User: The target is a DUF4183 domain-containing protein from Paenibacillus.

Target sequence: MPIPLPIPVPIPPGPGARSVTVVLNGGPRYPFVTQAYRVPFRPGLTVAEALAFTGAVRFGPSGNIVSVGGVFVGGNQVPYALRLNGRTVPLSLLYAPLQPGDTVEIQLF

Starting minibinder: SDEEPLNRALRALLRPLIEIARLARRARDRGERERYIRDAEEALRFLIERGYDLRPFARERRELMRELERAARR

Backbone model:
């Protein structure tokens, strides 16, 4: 008899569990976007996966960010920056693995 | 194991960085070329500063550095 699979229920990290923080920062123009999320850490968790976990960041077929909190971004649309631990980083770091306690921020302008 | 998901993510990152370095060599604008080079170097430097073990990716790192050096000589 196979072992039953656990029910897939998203459980937010508890106190003391390893996590990363995602901050969506709408700035003065998009205050309704501004929110912080705690994302459970796992080895190999990437910046993009942590952003996707929020449910508020949408990606296009090429893996680029297309909207944040319902605001369309990139190209000729709303400019944004990706930050890791307060430092603005190149968008290629969407693929980068994270460590427990990291903060990922998207700042809209 | 825990190492396999991390190594998979690191390999998936290094490939696009190599492509960025190749795009820099073909960029028609010096400002664009320098931006591509800076972005690729910054990403690699970030991985090294974070203490990730890149020894399994020595070939990818060597290819990236070679392409960046070629792009920088333009």
């Amino acid at each position: 008899m196979p072992i039953p699979l656990p029910i897939p229920v998203p459980i937010p990290p508890g106190p003391g569990a390893r996590s990363v923080t995602v901050v969506l920062n709408g700035g003065p123009r998009y205050p309704f976007v501004t929110q912080a999320y705690r994302v459970p850490f796992r080895p190999g968790l990437t910046v993009a996966e942590a952003l996707a976990f929020t449910g508020a960041v949408r990606f296009g077929p090429s893996g680029n960010i297309v909207s944040v909190g319902g605001v369309f971004v990139g190209g000729n649309q709303v400019p944004y920056a990706l930050r890791l631990n307060g430092r603005t980083v190149p968008l290629s770091l969407l693929y980068a693995p994270l460590q427990p306690g990291d903060t990922v921020e998207i700042q809209l302008f | 194991s825990d190492e396999e998901p991390l190594n998979r993510a690191l390999r998936a990152l290094l490939r696009p960085l190599i492509e960025i370095a190749r795009l820099a060599r073909r960029a028609r604008d010096r400002g664009e070329r320098e931006r591509y080079i800076r972005d690729a170097e910054e990403a690699l430097r970030f991985l090294i500063e974070r203490g990730y073990d890149l020894r399994p990716f020595a070939r990818e790192r060597r290819e990236l550095m070679r392409e960046l050096e070629r792009a920088a000589r333009r």

Model: Every structure and outcome here is a computed prediction, with no affinity measured.

User: What is the expected affinity change for p.Ala9Val with p.Arg50Pro? The binder's Ala9 rests on target Pro97, while its Arg50 hydrogen-bonds to target Gln99 and forms a salt bridge with Asp102.

Model: A large decrease, with no reliable bound structure predicted. Proline removes the charge and probably distorts the second helix, and valine may crowd Pro97, but their effects cannot be separated.

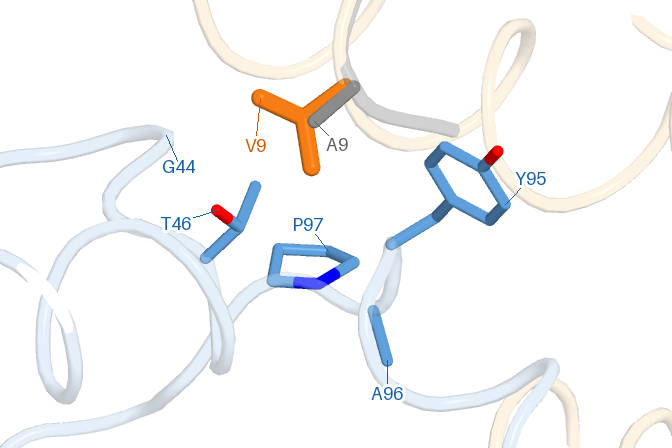
Binder edit p.Ala9Val is overlaid on the earlier design's pose near target Ala96 and Pro97, with the old side chain gray, the new one orange and target residues blue. Only one of the repeated predictions is pictured each time, with dashes for its possible hydrogen bonds; some don't hold up in repeat predictions, and the text doesn't count them.

User: Is predicted binding lower or higher after p.Asp2Glu and p.Phe46Ala? In the binder, Asp2 touches target Pro43, and Phe46 lies against target Leu84 and Leu93.

Model: Much lower. Glu2 still meets Pro43, but Ala46 only grazes Leu93, and the binder's Arg50 loses a hydrogen bond to target Gln99. Uncovering the two leucines is the likelier cause.

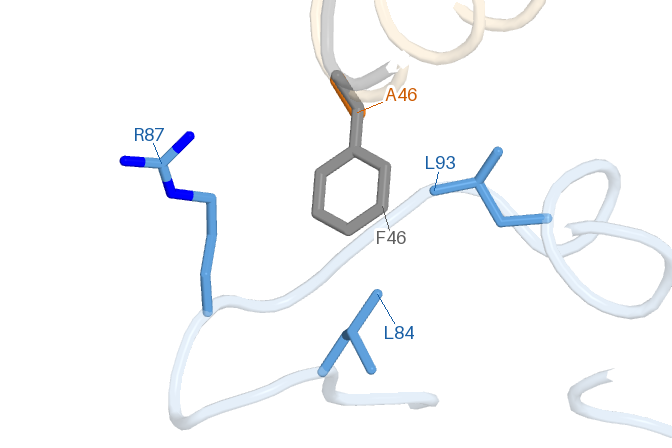
Binder edit p.Phe46Ala is shown with target Leu84, Arg87 and Leu93.

User: Good or bad for modelled binding: p.Leu6Phe with p.Phe46Met? The binder's Leu6 sits on target Pro97, and its Phe46 covers those two leucines.

Model: Very bad. The complex cannot be placed with confidence. Both replacements are hydrophobic, so shape may be the trouble, at either position.

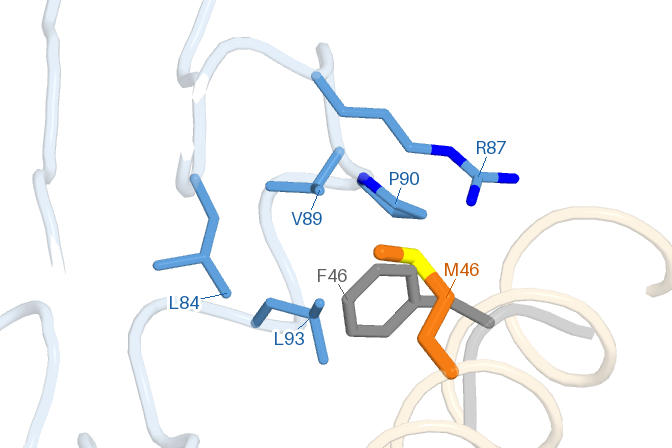
Binder edit p.Phe46Met is shown with target Leu84, Pro90 and Leu93.

User: True or false: p.Asp2Pro with p.Arg50Thr would boost predicted affinity. The original binder residues contact target Pro43 and the Gln99 and Asp102 pair, respectively.

Model: False; it falls sharply, and no dependable pose emerges. Threonine is short and uncharged, so it cannot reproduce the salt bridge, a plausible explanation though both edits arrive together.

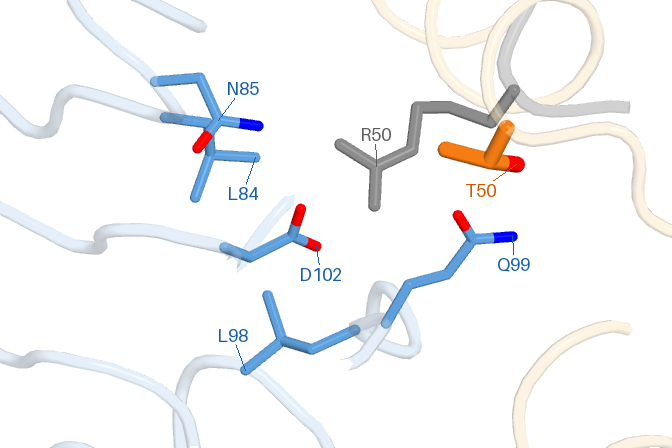
Binder edit p.Arg50Thr is shown with target Gln99 and Asp102.

User: What affinity change is expected from p.Leu6Phe alone, replacing the leucine on target Pro97?

Model: A large decrease, again without a trustworthy pose. The rigid ring probably does not fit where leucine does. This edit is enough to account for the earlier loss alongside p.Phe46Met, leaving methionine's own effect unknown.

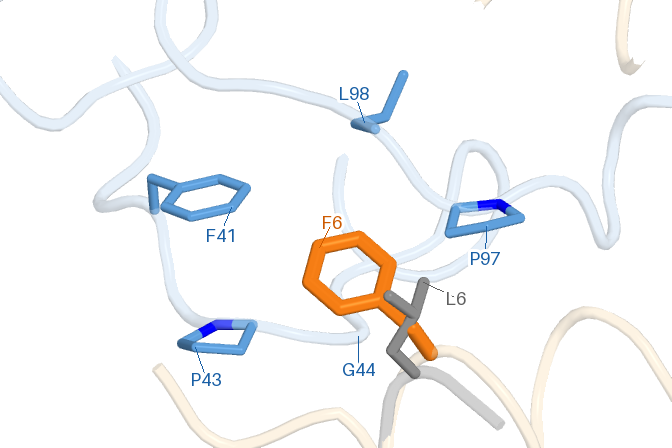
Binder edit p.Leu6Phe is shown with target Pro43, Gly44 and Pro97.

User: Is computed binding lower or higher after p.Phe46Tyr and p.Arg62Asp? The binder's Phe46 contacts target Leu84 and Leu93; its Arg62, in the third helix, has no stable target partner.

Model: Higher, and this variant becomes the current lead. Tyr46 keeps an aromatic ring against both leucines, while Asp62 stays off the interface. The contacts are unchanged, so they neither explain the gain nor show which edit supplies it.

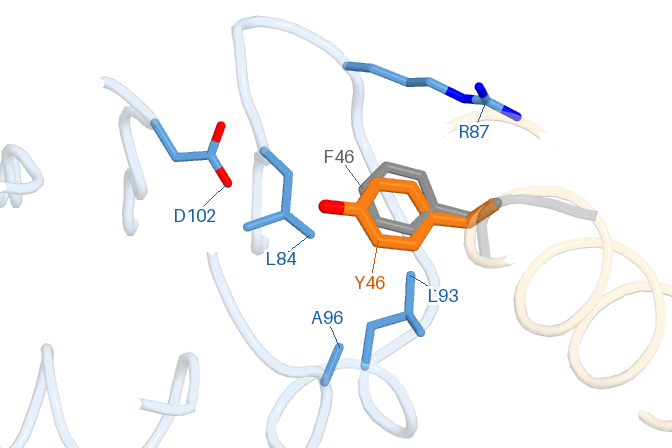
Binder edit p.Phe46Tyr is shown with target Leu84, Arg87 and Leu93.

User: Good or bad for predicted binding: p.Leu13Val with p.Arg50Lys? The binder's Leu13 touches target Leu93, Tyr95 and Ala96, and its Arg50 engages target Gln99 and Asp102.

Model: Neither, so the current lead stands. Val13 reaches the same three residues, and Lys50 retains the hydrogen bonds and salt bridge. Another long, positive side chain apparently does arginine's job.

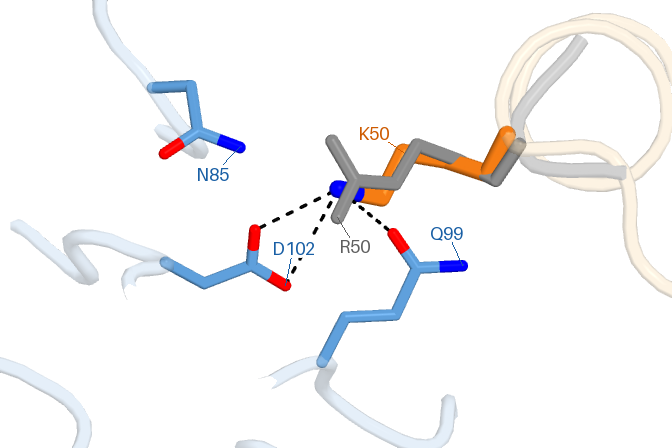
Binder edit p.Arg50Lys is shown with target Asn85, Gln99 and Asp102.

User: True or false: p.Ala9Tyr with p.Arg50Asn would raise modelled affinity. These replace the alanine on target Pro97 and the arginine paired with target Asp102.

Model: False; it drops steeply, and the binder's placement becomes uncertain. Tyrosine may be too bulky for alanine's spot, and asparagine lacks both reach and charge. Either could be responsible.

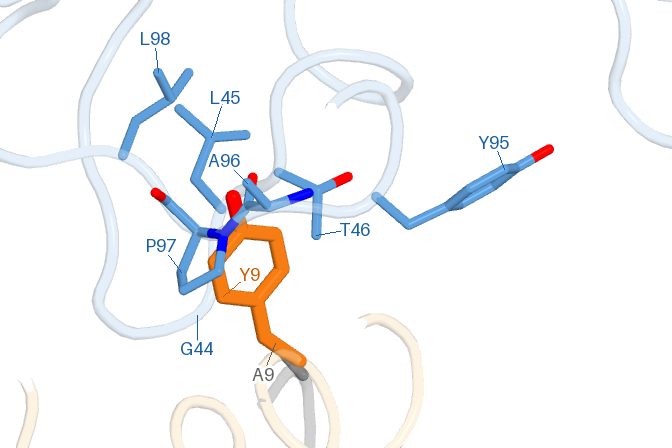
Binder edit p.Ala9Tyr is overlaid on the earlier design's pose near target Gly44, Tyr95 and Pro97.

User: What is the expected affinity change for p.Arg45Asn? The binder's Arg45, in the second helix, makes no lasting target contact.

Model: None to speak of, and the edit is not kept. Asn45 also stays clear of the target, which probably explains why losing this charge matters so little.

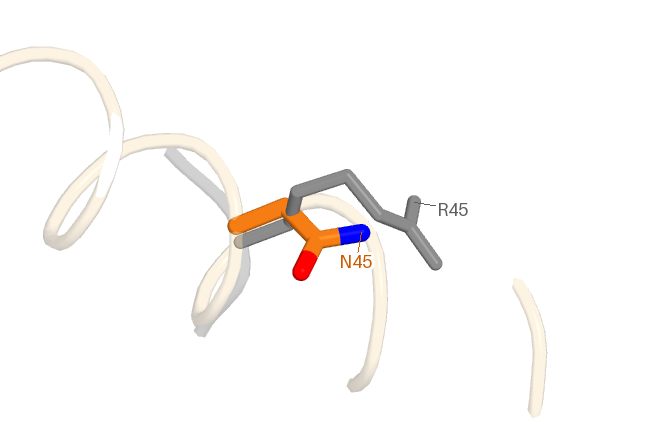
Binder edit p.Arg45Asn is shown, with no target residue close enough to draw.

User: Is predicted binding lower or higher after p.Leu13Tyr and p.Ala43Leu? The binder's Leu13 meets target Leu93, Tyr95 and Ala96, and its Ala43 also touches Leu93.

Model: Lower. Tyr13 keeps those partners, but Leu43 lies against target Ser92 instead. The binder's Ala9 moves from target Pro97 to Gly44, its Asp39 leaves target Pro90, and its Glu49 loses a salt bridge to target Arg87. Binder Tyr46 gains contacts with target Ala96 and Pro97, but the added bulk seems to push the helices out of position.

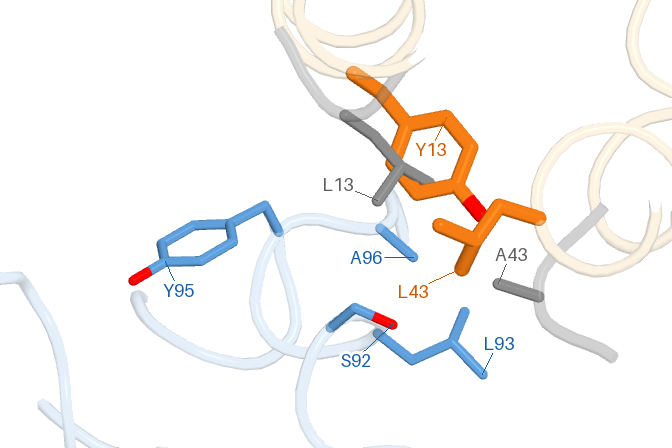
Binder edits p.Leu13Tyr and p.Ala43Leu are shown with target Ser92, Leu93, Tyr95 and Ala96.

User: Good or bad for computed binding: p.Leu13Val with p.Ala43Ser, at the same two positions around target Leu93?

Model: Good, and this is now the current lead. Val13 touches target Tyr95 and Ala96, though no longer Leu93. Ser43 stays on Leu93 and hydrogen-bonds to target Ser92, while binder Tyr52 gains a hydrogen bond to target Gln99. Serine's compact polar group may be what helps, since the earlier variant with valine was level, but serine is never tested alone.

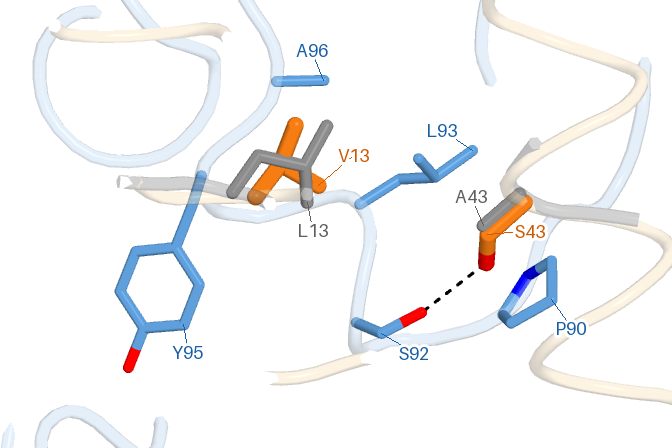
Binder edits p.Leu13Val and p.Ala43Ser are shown with target Ser92, Leu93, Tyr95 and Ala96.

User: True or false: p.Arg50Tyr would boost predicted affinity. The binder's arginine bonds to target Gln99 and Asp102.

Model: False; it goes down. Tyr50 rests on Gln99 and hydrogen-bonds to Asp102, but the salt bridge is gone, as are the hydrogen bonds to Gln99 from binder positions 50 and 52. New contacts with target Pro43 and Arg87 elsewhere evidently do not compensate. This single edit supports a preference for a long, positive side chain.

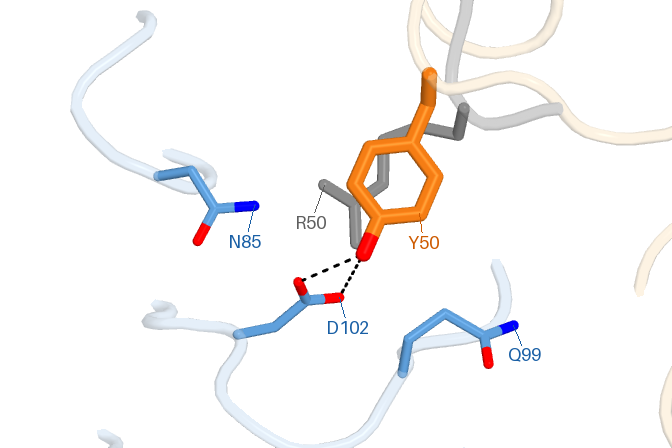
Binder edit p.Arg50Tyr is shown with target Asn85, Gln99 and Asp102.

User: What affinity change is expected for p.Pro16Val? The binder's Pro16 touches target Tyr95 in the starting design but has no consistent contact in the current lead.

Model: An increase, making this the current lead. Val16 settles against Tyr95. It probably helps by giving that ring a hydrophobic partner, and removing a proline may also steady the first helix.

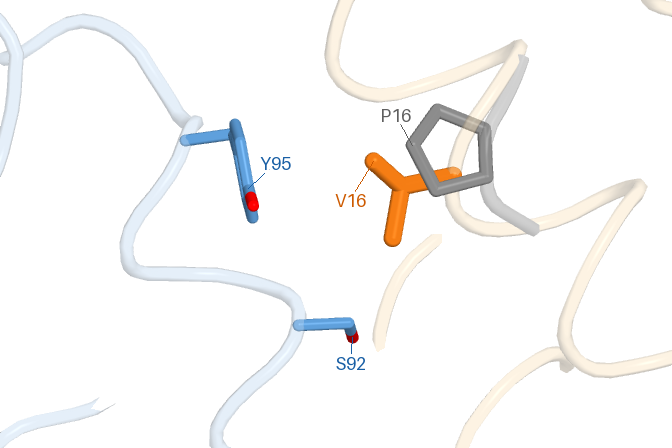
Binder edit p.Pro16Val is shown with target Ser92 and Tyr95.

User: Is modelled binding lower or higher after p.Leu6Asn and p.Ile20Arg? The binder's Leu6 lies on target Pro97, and its Ile20 just brushes target Ser92.

Model: Lower. Asn6 hydrogen-bonds to the backbone of target Gly44, and Arg20 to Ser92. The binder's Ser43 loses its own bond to Ser92, its Val16 leaves target Tyr95, and its Asp2 leaves target Pro43. Despite new contacts from binder Tyr46 and Leu47, trading hydrophobic packing for polar bonds appears costly here.

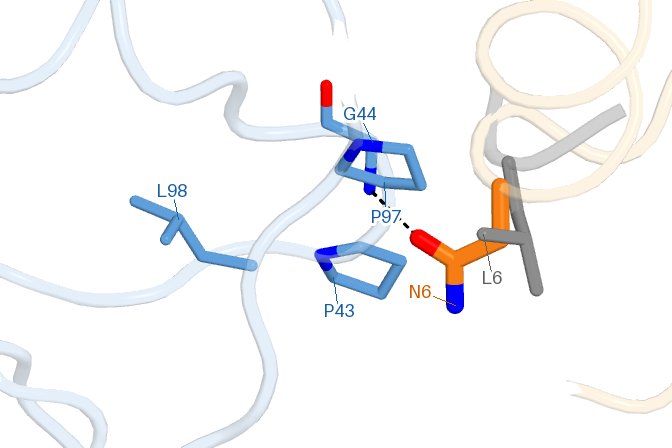
Binder edit p.Leu6Asn is shown with target Pro43, Gly44 and Pro97.

User: Good or bad for predicted binding: p.Asp2Pro alone, where the binder's aspartate touches target Pro43?

Model: Neither, and the current lead is unchanged. Pro2 only skims Pro43, and proline is usually tolerated at the start of a helix. Although the background differs, this points to p.Arg50Thr as the cause of the earlier paired loss.

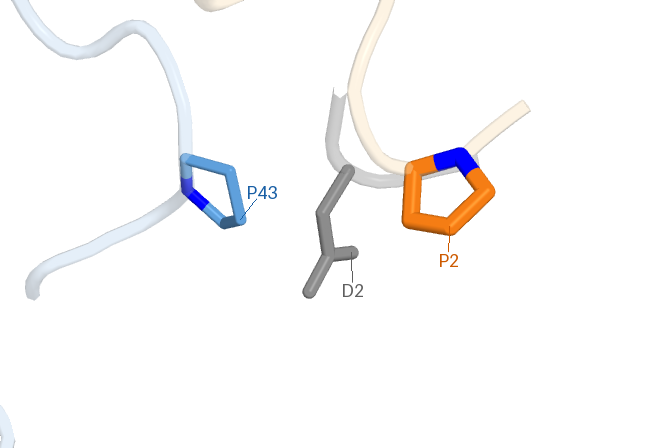
Binder edit p.Asp2Pro is shown with target Pro43.

User: True or false: p.Asp2Pro with p.Leu17Ile would raise computed affinity. The binder's Asp2 meets target Pro43, and its Leu17 lightly touches target Ser92.

Model: False; it stays level, and neither edit is retained. Pro2 rests on Pro43, and Ile17 remains at the fringe of Ser92. Both positions seem peripheral.

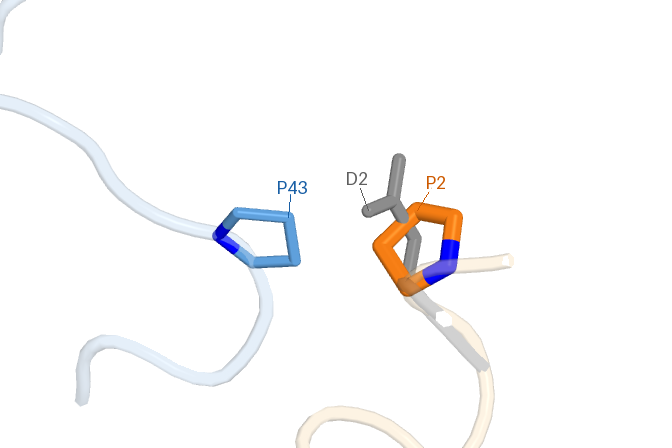
Binder edit p.Asp2Pro, from the variant that includes p.Leu17Ile, is shown with target Pro43.

User: What is the expected affinity change for p.Pro5Arg with p.Ile20Asp? The binder's Pro5 grazes target Pro43 and Gly44, and its Ile20 grazes target Ser92.

Model: A decrease. Arg5 hydrogen-bonds to the backbone of Pro43 but presses against target Arg42, a like charge. Asp20 bonds to Ser92, and binder Ser43 loses that bond, just as with Arg20. Repulsion, competition for Ser92 or both could be at work.

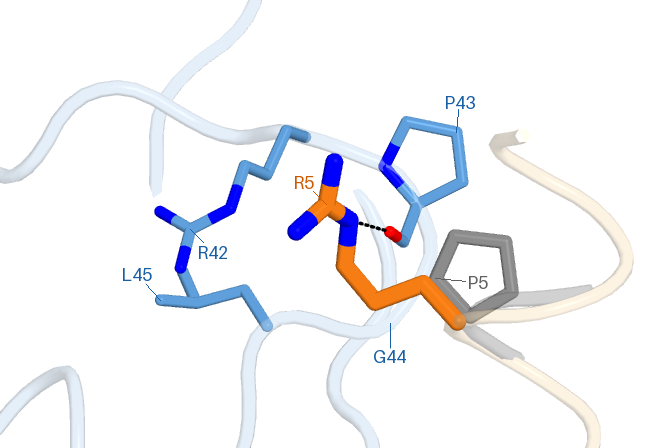
Binder edit p.Pro5Arg is shown with target Arg42, Pro43 and Gly44.

User: Is predicted binding lower or higher after p.Glu19Gly and p.Glu42Ile? The binder's Glu19 has no regular target contact; its Glu42 touches target Pro90 and forms a salt bridge with Arg87.

Model: Neither; it is essentially the same, so the current lead stays. Gly19 remains off the interface, and Ile42 keeps the Pro90 contact without the salt bridge. That charge pair seems dispensable, perhaps because binder Glu49 can also pair with Arg87.

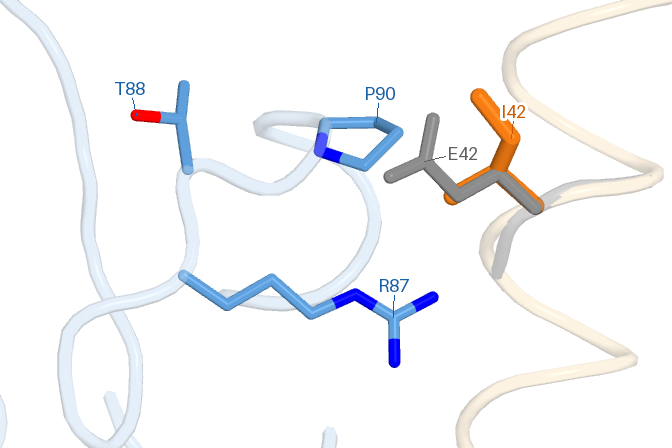
Binder edit p.Glu42Ile is shown with target Arg87, Thr88 and Pro90.

User: Good or bad for modelled binding: p.Pro5Ala with p.Ile20Val? The binder's proline lies at the edge of target Pro43 and Gly44, and its isoleucine at the edge of target Ser92.

Model: Neither, and the edits are not carried forward. Ala5 and Val20 make the same faint contacts. Modest nonpolar side chains probably leave the neighboring interactions undisturbed.

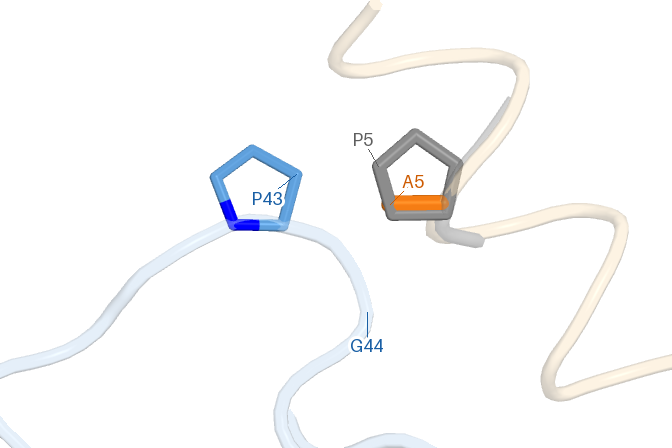
Binder edit p.Pro5Ala is shown with target Pro43 and Gly44.

User: Which design comes out best overall?

Model: The current lead, carrying p.Leu13Val, p.Pro16Val, p.Ala43Ser, p.Phe46Tyr and p.Arg62Asp. Its predicted binding is far better than the starting design's, and its interface is modelled with confidence.

Final sequence: SDEEPLNRALRAVLRVLIEIARLARRARDRGERERYIRDAEESLRYLIERGYDLRPFARERDELMRELERAARR

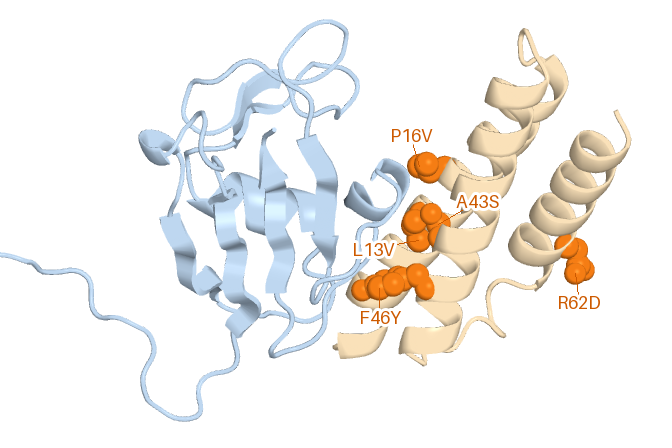
The whole final complex is shown with the target pale blue, the binder pale orange and side chains that differ from the start as orange spheres.

User: What does this target want from a binder?

Model: The predictions favor closely fitting hydrophobic side chains along the binder's first helix: Leu6, Ala9 and Leu10 around target Pro97, and valines at 13 and 16 against target Tyr95. On the second helix, they favor a small residue at 43, with serine able to bond to target Ser92, and an aromatic ring at 46 over target Leu84 and Leu93. Binder position 50 does best with arginine or lysine reaching target Gln99 and Asp102, beside Tyr52, which bonds to the backbone of target Pro97. Binder positions 2, 17, 19, 42 and 45 tolerate the replacements tried.

The clearest things to avoid are phenylalanine at binder position 6 and an uncharged residue at 50. Paired edits also caution against asparagine at 6, extra bulk at 9, 13 or 43, alanine at 46, a positive charge near target Arg42, and charged residues at 20 that compete for target Ser92.